# Fitting a minibinder to a flavin reductase-like protein

The starting design is an 82-residue helical minibinder that sits against a flavin reductase-like domain-containing protein from Pseudomonadota.

Target sequence: MEIDFEAITEYQRYKLMASLIVPRPIALVTTLGADGTVNAAPFSMFNMLGEEPPIVMLSVNRLADGALKDTAVNIAREREFVVHLADEPIAQKMHRCGERFAPNVSELEEVGFTALVSTRVKPPRIAEAPVAFECELWETLQTSSRHIFIGKVLMLHARDELIDPESWRVRLQHYFPVGRFGASDYVTTRDRFEL

Starting binder: GKKVENFNPLEMKAYDDFKKEFDKTLDELRATGKKYTLKEVQEEAGKAQLLVANKYYTGDTYDAMFKFDDAADKLIKEYMKQ

The two are predicted to dock like this:
Amino acid sequence: MEIDFEAITEYQRYKLMASLIVPRPIALVTTLGADGTVNAAPFSMFNMLGEEPPIVMLSVNRLADGALKDTAVNIAREREFVVHLADEPIAQKMHRCGERFAPNVSELEEVGFTALVSTRVKPPRIAEAPVAFECELWETLQTSSRHIFIGKVLMLHARDELIDPESWRVRLQHYFPVGRFGASDYVTTRDRFEL
Amino acid sequence: GKKVENFNPLEMKAYDDFKKEFDKTLDELRATGKKYTLKEVQEEAGKAQLLVANKYYTGDTYDAMFKFDDAADKLIKEYMKQ
Repeated sequence: MEIDFEAITEYQRYKLMASLIVPRPIALVTTLGADGTVNAAPFSMFNMLGEEPPIVMLSVNRLADGALKDTAVNIAREREFVVHLADEPIAQKMHRCGERFAPNVSELEEVGFTALVSTRVKPPRIAEAPVAFECELWETLQTSSRHIFIGKVLMLHARDELIDPESWRVRLQHYFPVGRFGASDYVTTRDRFEL
Repeated sequence: GKKVENFNPLEMKAYDDFKKEFDKTLDELRATGKKYTLKEVQEEAGKAQLLVANKYYTGDTYDAMFKFDDAADKLIKEYMKQ
């Protein structure tokens, strides 16, 4: 089957790409609103881009009227954000952060996450997450449908059992993040194999 | 995807709003008196789905739209027959 992307709609392009480019890592992102409210929302257009500088990307789609989502507004203004990876114990709370709450309500508090002070950036981190990367905005790319933020990683927080400090290797037997699969599924990472 | 009979109350509210917004969009297209291609109708319908998804969800809001696709496809087919 061959599909000309100029012959299909923007939403049809999204459905095909997002369903085929899987598994997708998930960034649970915390940011600060102008009033100091802590915003939390999950995004699966996220990946590592490089190690020198140490950068990740976060692609946030626009609202139907072309305006920016709260996360994108906050990143553009504050230039700081925290990316968390989620495991199975926090997956439901992370999913609920995708629900829209009142503007003065923190998703982090509503779903029952605990805020911890970050070391290098102003947005707090989520205590229950196994991994957090404190990021500062390094570059922004724009398309008609997205703001693509490139974040430089300043600080890693990891649960004590996850990293061997002698080798800086991740202990994968203790690390089972969830990802997105297809349109609306989550996947575990418990079934792995070597080649 | 998740079937409508398994929607929780928030999902049902979003689904009801989606149907209302979608009907409004199709009625407005009809009222112009213009002929539209299938792709043009699908583009306007996608904007209506995104509008409702953004009202109830944040983050990856396109993923929330997938729940409405079967109803959207049916309504678009009905519009195109007229």

The binder's second helix runs past the target's Thr9, Gln12 and Ala64. The loop that follows meets target Ser44, Lys69 and Gly98, and the third helix lies against target Tyr11, Tyr14 and Lys15. Every structure and outcome here is computed, not measured. Mutations are always in the binder, and each variant is built on and compared with the baseline, the best design so far.

## Asp69Leu

Problem: Asp69 hydrogen-bonds to and rests against target Tyr11, and forms a salt bridge with target Lys15. Is my colleague right that Asp69Leu is predicted to bind more poorly than the baseline?

Solution: Yes, far more poorly, and the model cannot place the binder reliably. Leucine's side chain offers neither charge nor hydrogen bonds, which probably matters here.

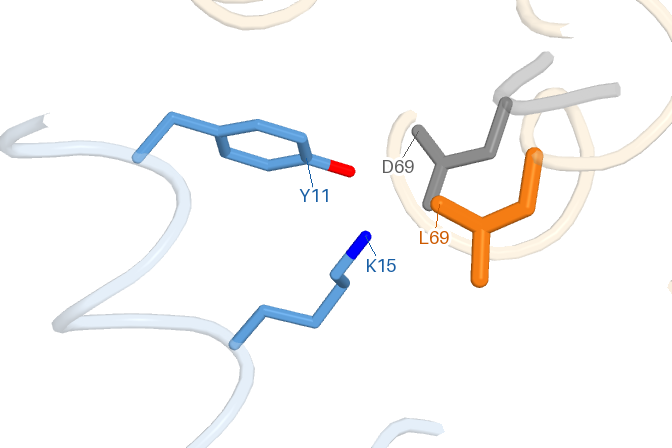
Asp69Leu beside target Tyr11 and Lys15, with the old side chain gray, the new one orange and target residues blue. The close-ups each come from a single predicted structure, whose polar contacts are dashed; a bond that most other predictions lack is treated as absent in the text.

## Leu51Val/Phe66Met

Problem: Leu51 touches target Ala64, while Phe66 lies against target Tyr11, Tyr14, Lys15 and Ala183. Would you expect Leu51Val/Phe66Met to bind more strongly or more weakly?

Solution: Neither; the prediction is comparable, and the baseline stays. Val51 only grazes target Ala64, but Met66 keeps phenylalanine's partners, suggesting that a flexible hydrophobic chain can fill the same space.

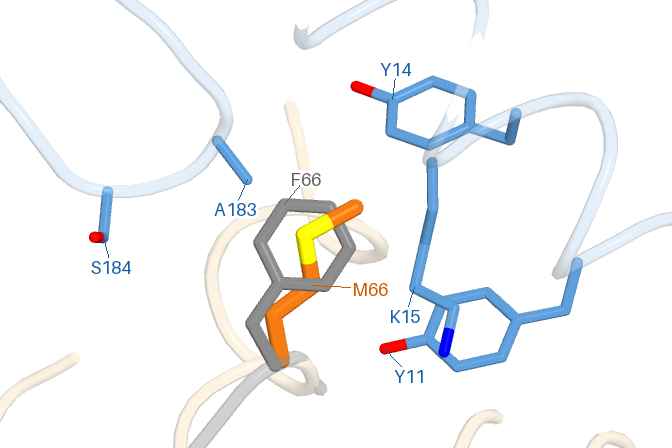
Phe66Met among target Tyr11, Tyr14, Lys15, Ala183 and Ser184.

## Gly59Ile

Problem: The backbone of Gly59, in the loop, hydrogen-bonds to target Lys69. Does Gly59Ile undermine the baseline's predicted binding?

Solution: Yes, severely, leaving no dependable pose. A branched side chain may find no room, or may forbid a backbone shape that glycine allows.

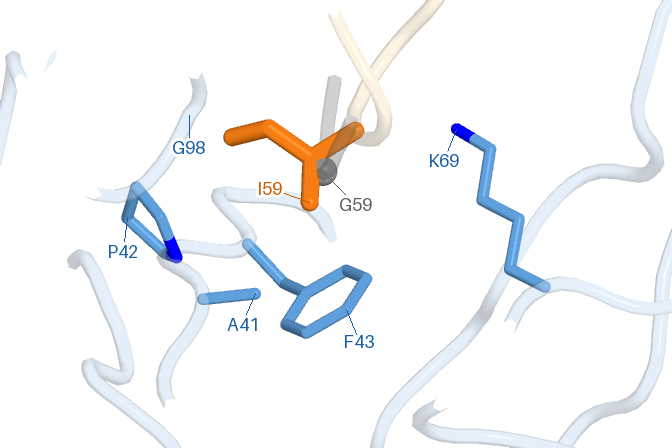
Gly59Ile near target Ala41, Pro42, Phe43, Lys69 and Gly98.

## Asn54Asp

Problem: Asn54 rests on target Leu63, and its backbone hydrogen-bonds to target Arg100. My colleague expects Asn54Asp to bind more poorly. Do you agree?

Solution: It is predicted to bind far more strongly and becomes the baseline. Asp54 keeps those contacts and adds a hydrogen bond to the backbone of target Ala64, plausibly because carboxylates accept backbone NH groups well. Binder Thr61 also gains a hydrogen bond to target Asn61.

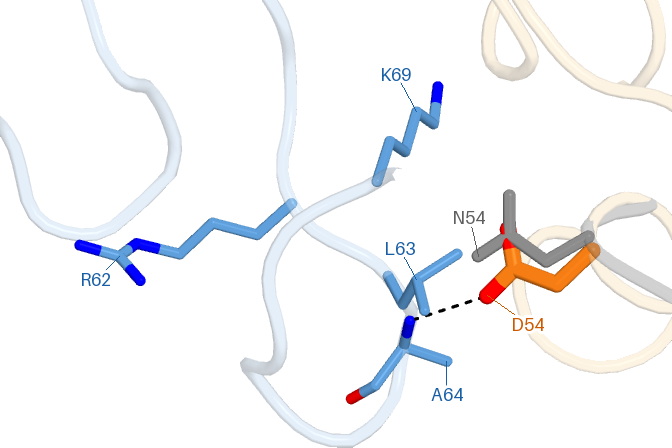
Asn54Asp beside target Arg62, Leu63, Ala64 and Lys69.

## Ala64Lys

Problem: The binder's own Ala64, in the third helix, has no lasting target contact. Would Ala64Lys make a stronger or weaker predicted binder?

Solution: Much weaker. Lysine merely brushes target His95, while binder Thr61 loses its bond to target Asn61 and binder Asp63 its salt bridge to target Arg24. The long, positive chain may unsettle its neighbors.

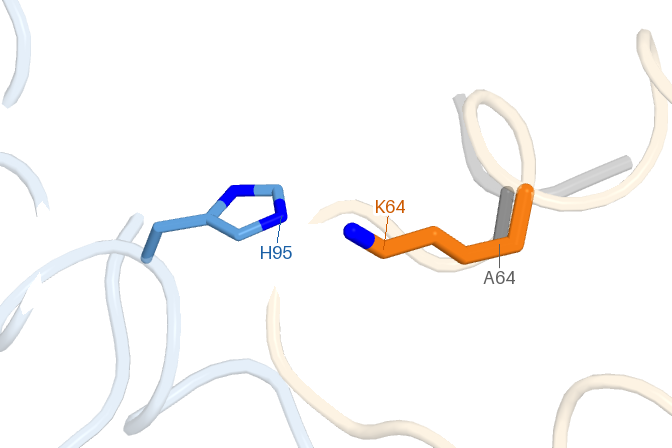
Ala64Lys near target His95.

## Tyr62Pro

Problem: Tyr62 hydrogen-bonds to target Glu10 and nestles against target Tyr11, Tyr14 and Asn61. Does Tyr62Pro undercut the baseline's modelled binding?

Solution: Yes, it does. Proline keeps only target Tyr14, and binder Met65 and Phe66 lose contacts with target Tyr11. Removing the ring and constraining the backbone probably shifts the helix.

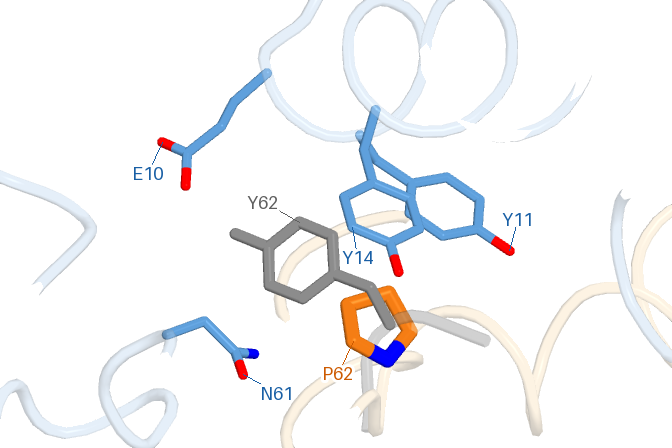
Tyr62Pro among target Glu10, Tyr11, Tyr14 and Asn61.

## Asp23Ser/Tyr62Pro

Problem: Asp23, in the first helix, makes no regular target contact, whereas Tyr62 reaches from target Glu10 to Asn61. Is Asp23Ser/Tyr62Pro predicted to bind more poorly, as my colleague thinks?

Solution: Yes. Ser23 finds no partner either, and the losses resemble those from proline alone, making it the likely cause.

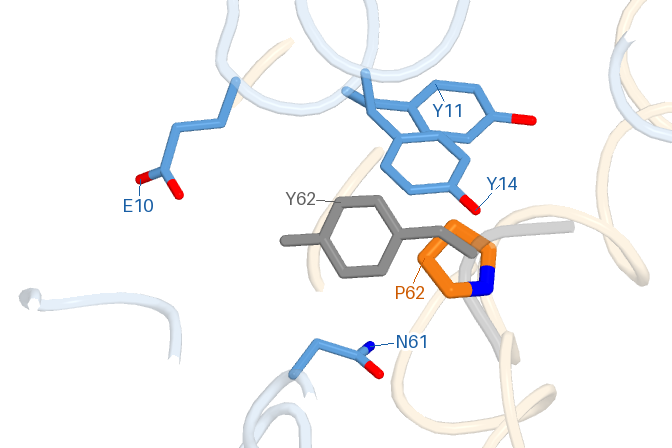
Tyr62Pro with target Glu10, Tyr11, Tyr14 and Asn61.

## Gln49Met/Tyr62Pro

Problem: Gln49, in the second helix, skims target Tyr11, which Tyr62 also touches. Would you call Gln49Met/Tyr62Pro stronger or weaker in the model?

Solution: Weaker. Met49 likewise only skims that ring, and proline's familiar losses return, apparently uncompensated.

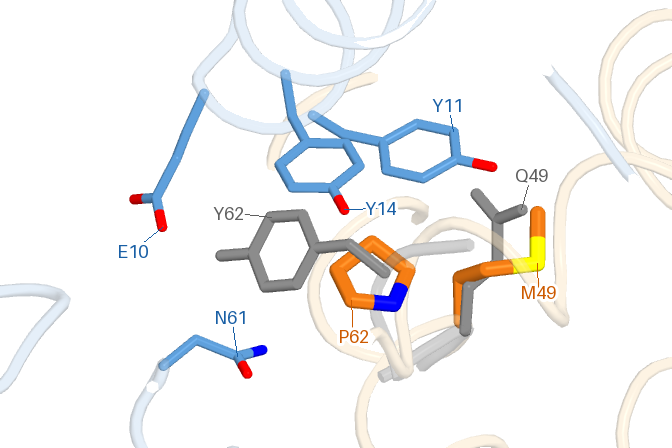
Tyr62Pro and Gln49Met with target Glu10, Tyr11, Tyr14 and Asn61.

## Asp60Ala

Problem: Asp60 sits against target Phe43 and Ser44, hydrogen-bonding to the serine's side chain and backbone. Does Asp60Ala undermine predicted binding?

Solution: Yes, heavily, and no convincing pose emerges. A methyl group cannot make those bonds, which likely anchor the loop.

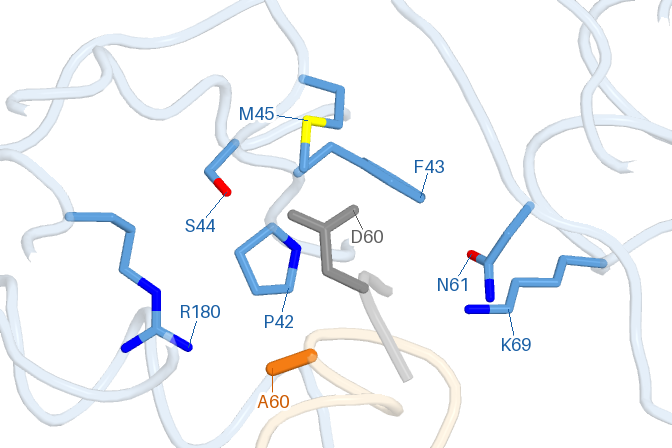
Asp60Ala amid target Pro42, Phe43, Ser44, Met45, Asn61, Lys69 and Arg180.

## Glu43Leu

Problem: Glu43 leans on target Thr9. My colleague suspects that Glu43Leu lowers predicted affinity. What is your opinion?

Solution: Modelled binding is comparable, so the baseline stays. Leucine leans on the same threonine, suggesting that charge is unnecessary here. Binder Tyr62 loses its hydrogen bond to target Glu10 without evident net cost.

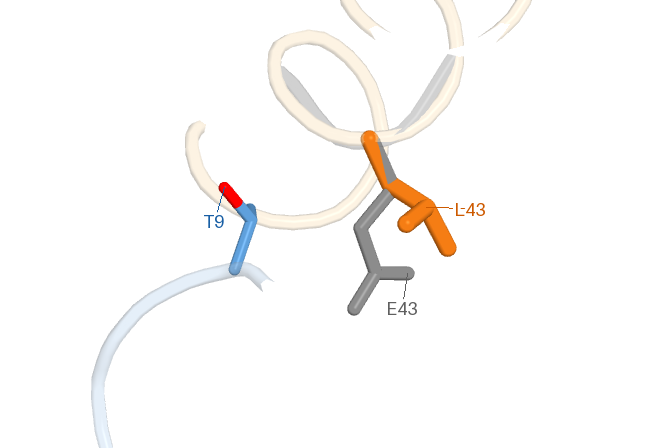
Glu43Leu beside target Thr9.

## Asp63Tyr

Problem: Asp63 forms salt bridges with target Arg24 and Arg180, hydrogen-bonds to target Tyr14 and touches target Ala183. Should Asp63Tyr give stronger or weaker predicted binding?

Solution: Far weaker. Tyrosine settles against target His95 and Ser184 instead. A bulky neutral ring seems a poor substitute for a carboxylate facing arginines.

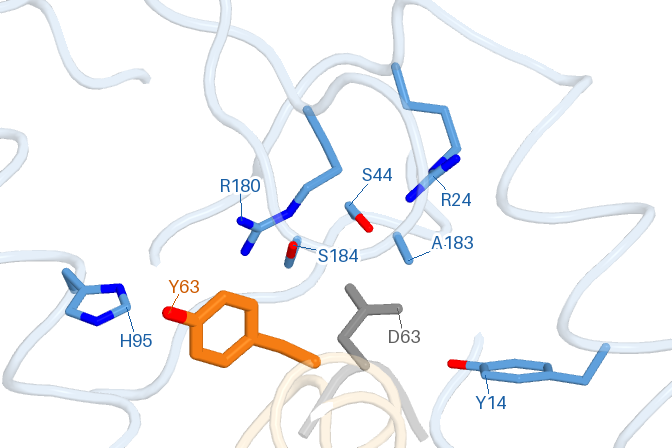
Asp63Tyr among target Tyr14, Arg24, Ser44, His95, Arg180, Ala183 and Ser184.

## Gln49Met/Ala64Lys

Problem: Gln49 grazes target Tyr11, and binder Ala64 has no steady partner. Does Gln49Met/Ala64Lys erode the baseline's computed binding?

Solution: Yes, though less than Ala64Lys alone. Binder Thr61 and Tyr62 lose contacts with target Asn61, but Met49 now packs against target Tyr11, which may soften the lysine's cost.

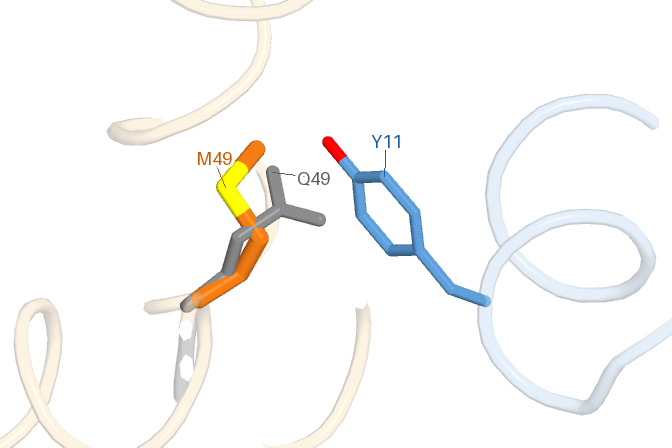
Gln49Met beside target Tyr11.

## Asp17Glu/Tyr62Pro

Problem: Asp17, in the first helix, has no persistent target contact, while Tyr62 meets target Glu10, Tyr11, Tyr14 and Asn61. Is my colleague right to expect poorer binding from Asp17Glu/Tyr62Pro?

Solution: Yes, the prediction agrees. Glu17 gains no partner and Pro62 again retains only target Tyr14, so proline probably explains the decline.

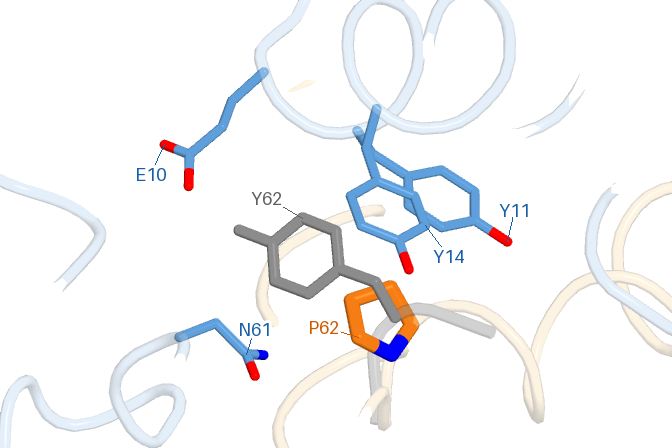
Tyr62Pro near target Glu10, Tyr11, Tyr14 and Asn61.

## Leu50Met

Problem: Leu50 packs against target Ala64. Is Leu50Met a stronger or weaker binder in the model?

Solution: Weaker. Methionine makes only glancing contact with target Asn61, Arg62 and Ala64. Leucine's compact branch may fit more snugly.

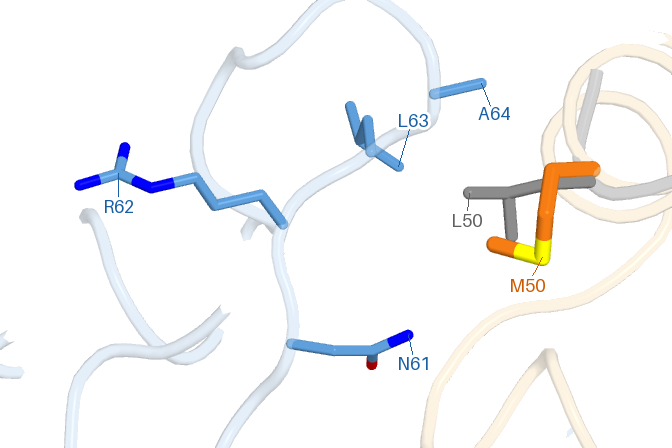
Leu50Met near target Asn61, Arg62, Leu63 and Ala64.

## Gln49Met/Ala71Ile

Problem: Gln49 just reaches target Tyr11, and Ala71, in the third helix, has no stable target contact. Does Gln49Met/Ala71Ile undermine predicted binding?

Solution: No, it improves on it greatly and becomes the baseline. Met49 packs against target Tyr11, and binder Met65's backbone gains a hydrogen bond to that residue, although binder Tyr62 stops touching it. Methionine suits an aromatic face, while Ile71, still without a target partner, might steady the fold. Neither mutation is tested alone, so the credit cannot be divided.

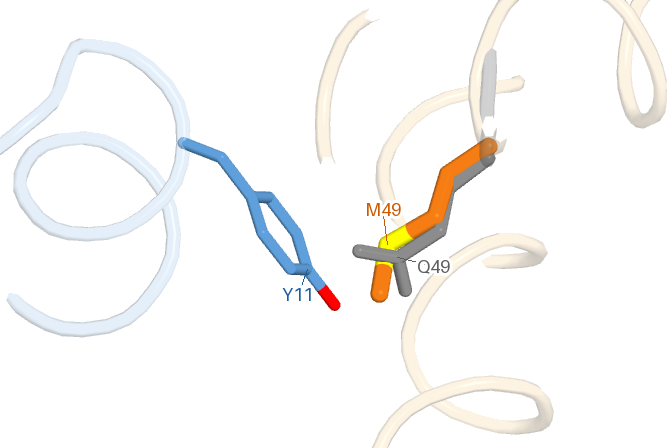
Gln49Met against target Tyr11.

## Asp69Trp

Problem: Asp69 still hydrogen-bonds to target Tyr11 and pairs with target Lys15. My colleague thinks Asp69Trp lowers computed affinity. Do you?

Solution: The computed affinity is indeed far lower. Tryptophan keeps a hydrogen bond to target Tyr11 and touches target Lys15, but the salt bridge disappears, as do binder Met65's contacts with that tyrosine. Leucine also fares badly here, so the missing negative charge is a plausible common cause.

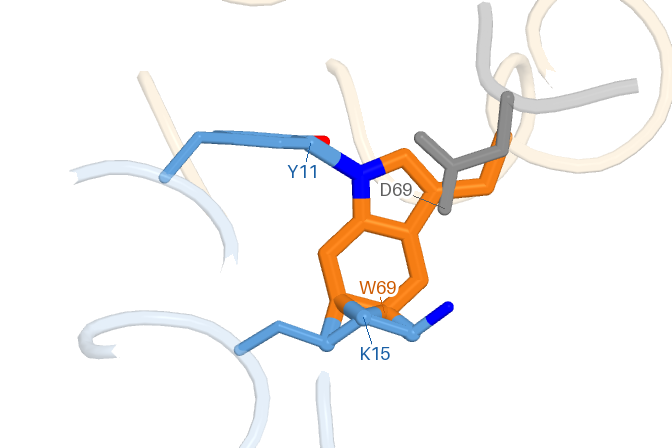
Asp69Trp beside target Tyr11 and Lys15.

## What this target wants

The best design overall carries Gln49Met/Asn54Asp/Ala71Ile. It is predicted to bind far better than the start, with a confidently modelled interface.

Final binder: GKKVENFNPLEMKAYDDFKKEFDKTLDELRATGKKYTLKEVQEEAGKAMLLVADKYYTGDTYDAMFKFDDIADKLIKEYMKQ

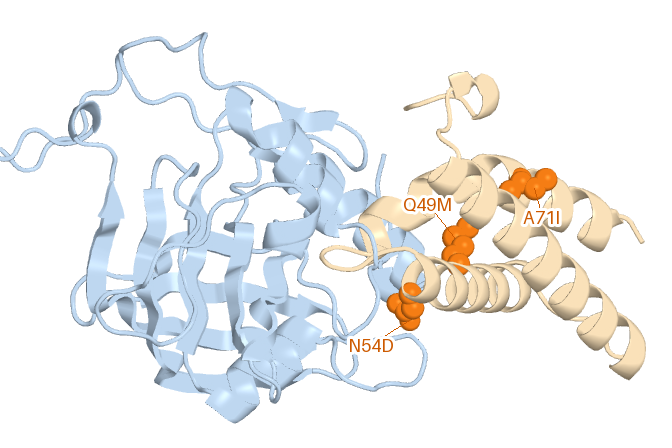
The final complex, with the target pale blue, the binder pale orange and side chains that differ from the start as orange spheres.

The predictions favor aspartates at the binder's polar anchors: Asp54 at the backbone of target Ala64, Asp60 at target Ser44, Asp63 at target Arg24 and Arg180, and Asp69 at target Lys15. They also favor hydrophobic packing around target Tyr11 and Tyr14, from binder Tyr62, Met65, Phe66 and Met49, the last supported chiefly in combination with Ile71. Leucine at binder position 50 is preferred to methionine, while Glu43Leu and Leu51Val/Phe66Met appear tolerated.

On the binder, the predictions argue against bulk at Gly59, lysine at Ala64, proline at Tyr62, and trading Asp60, Asp63 or Asp69 for hydrophobic side chains.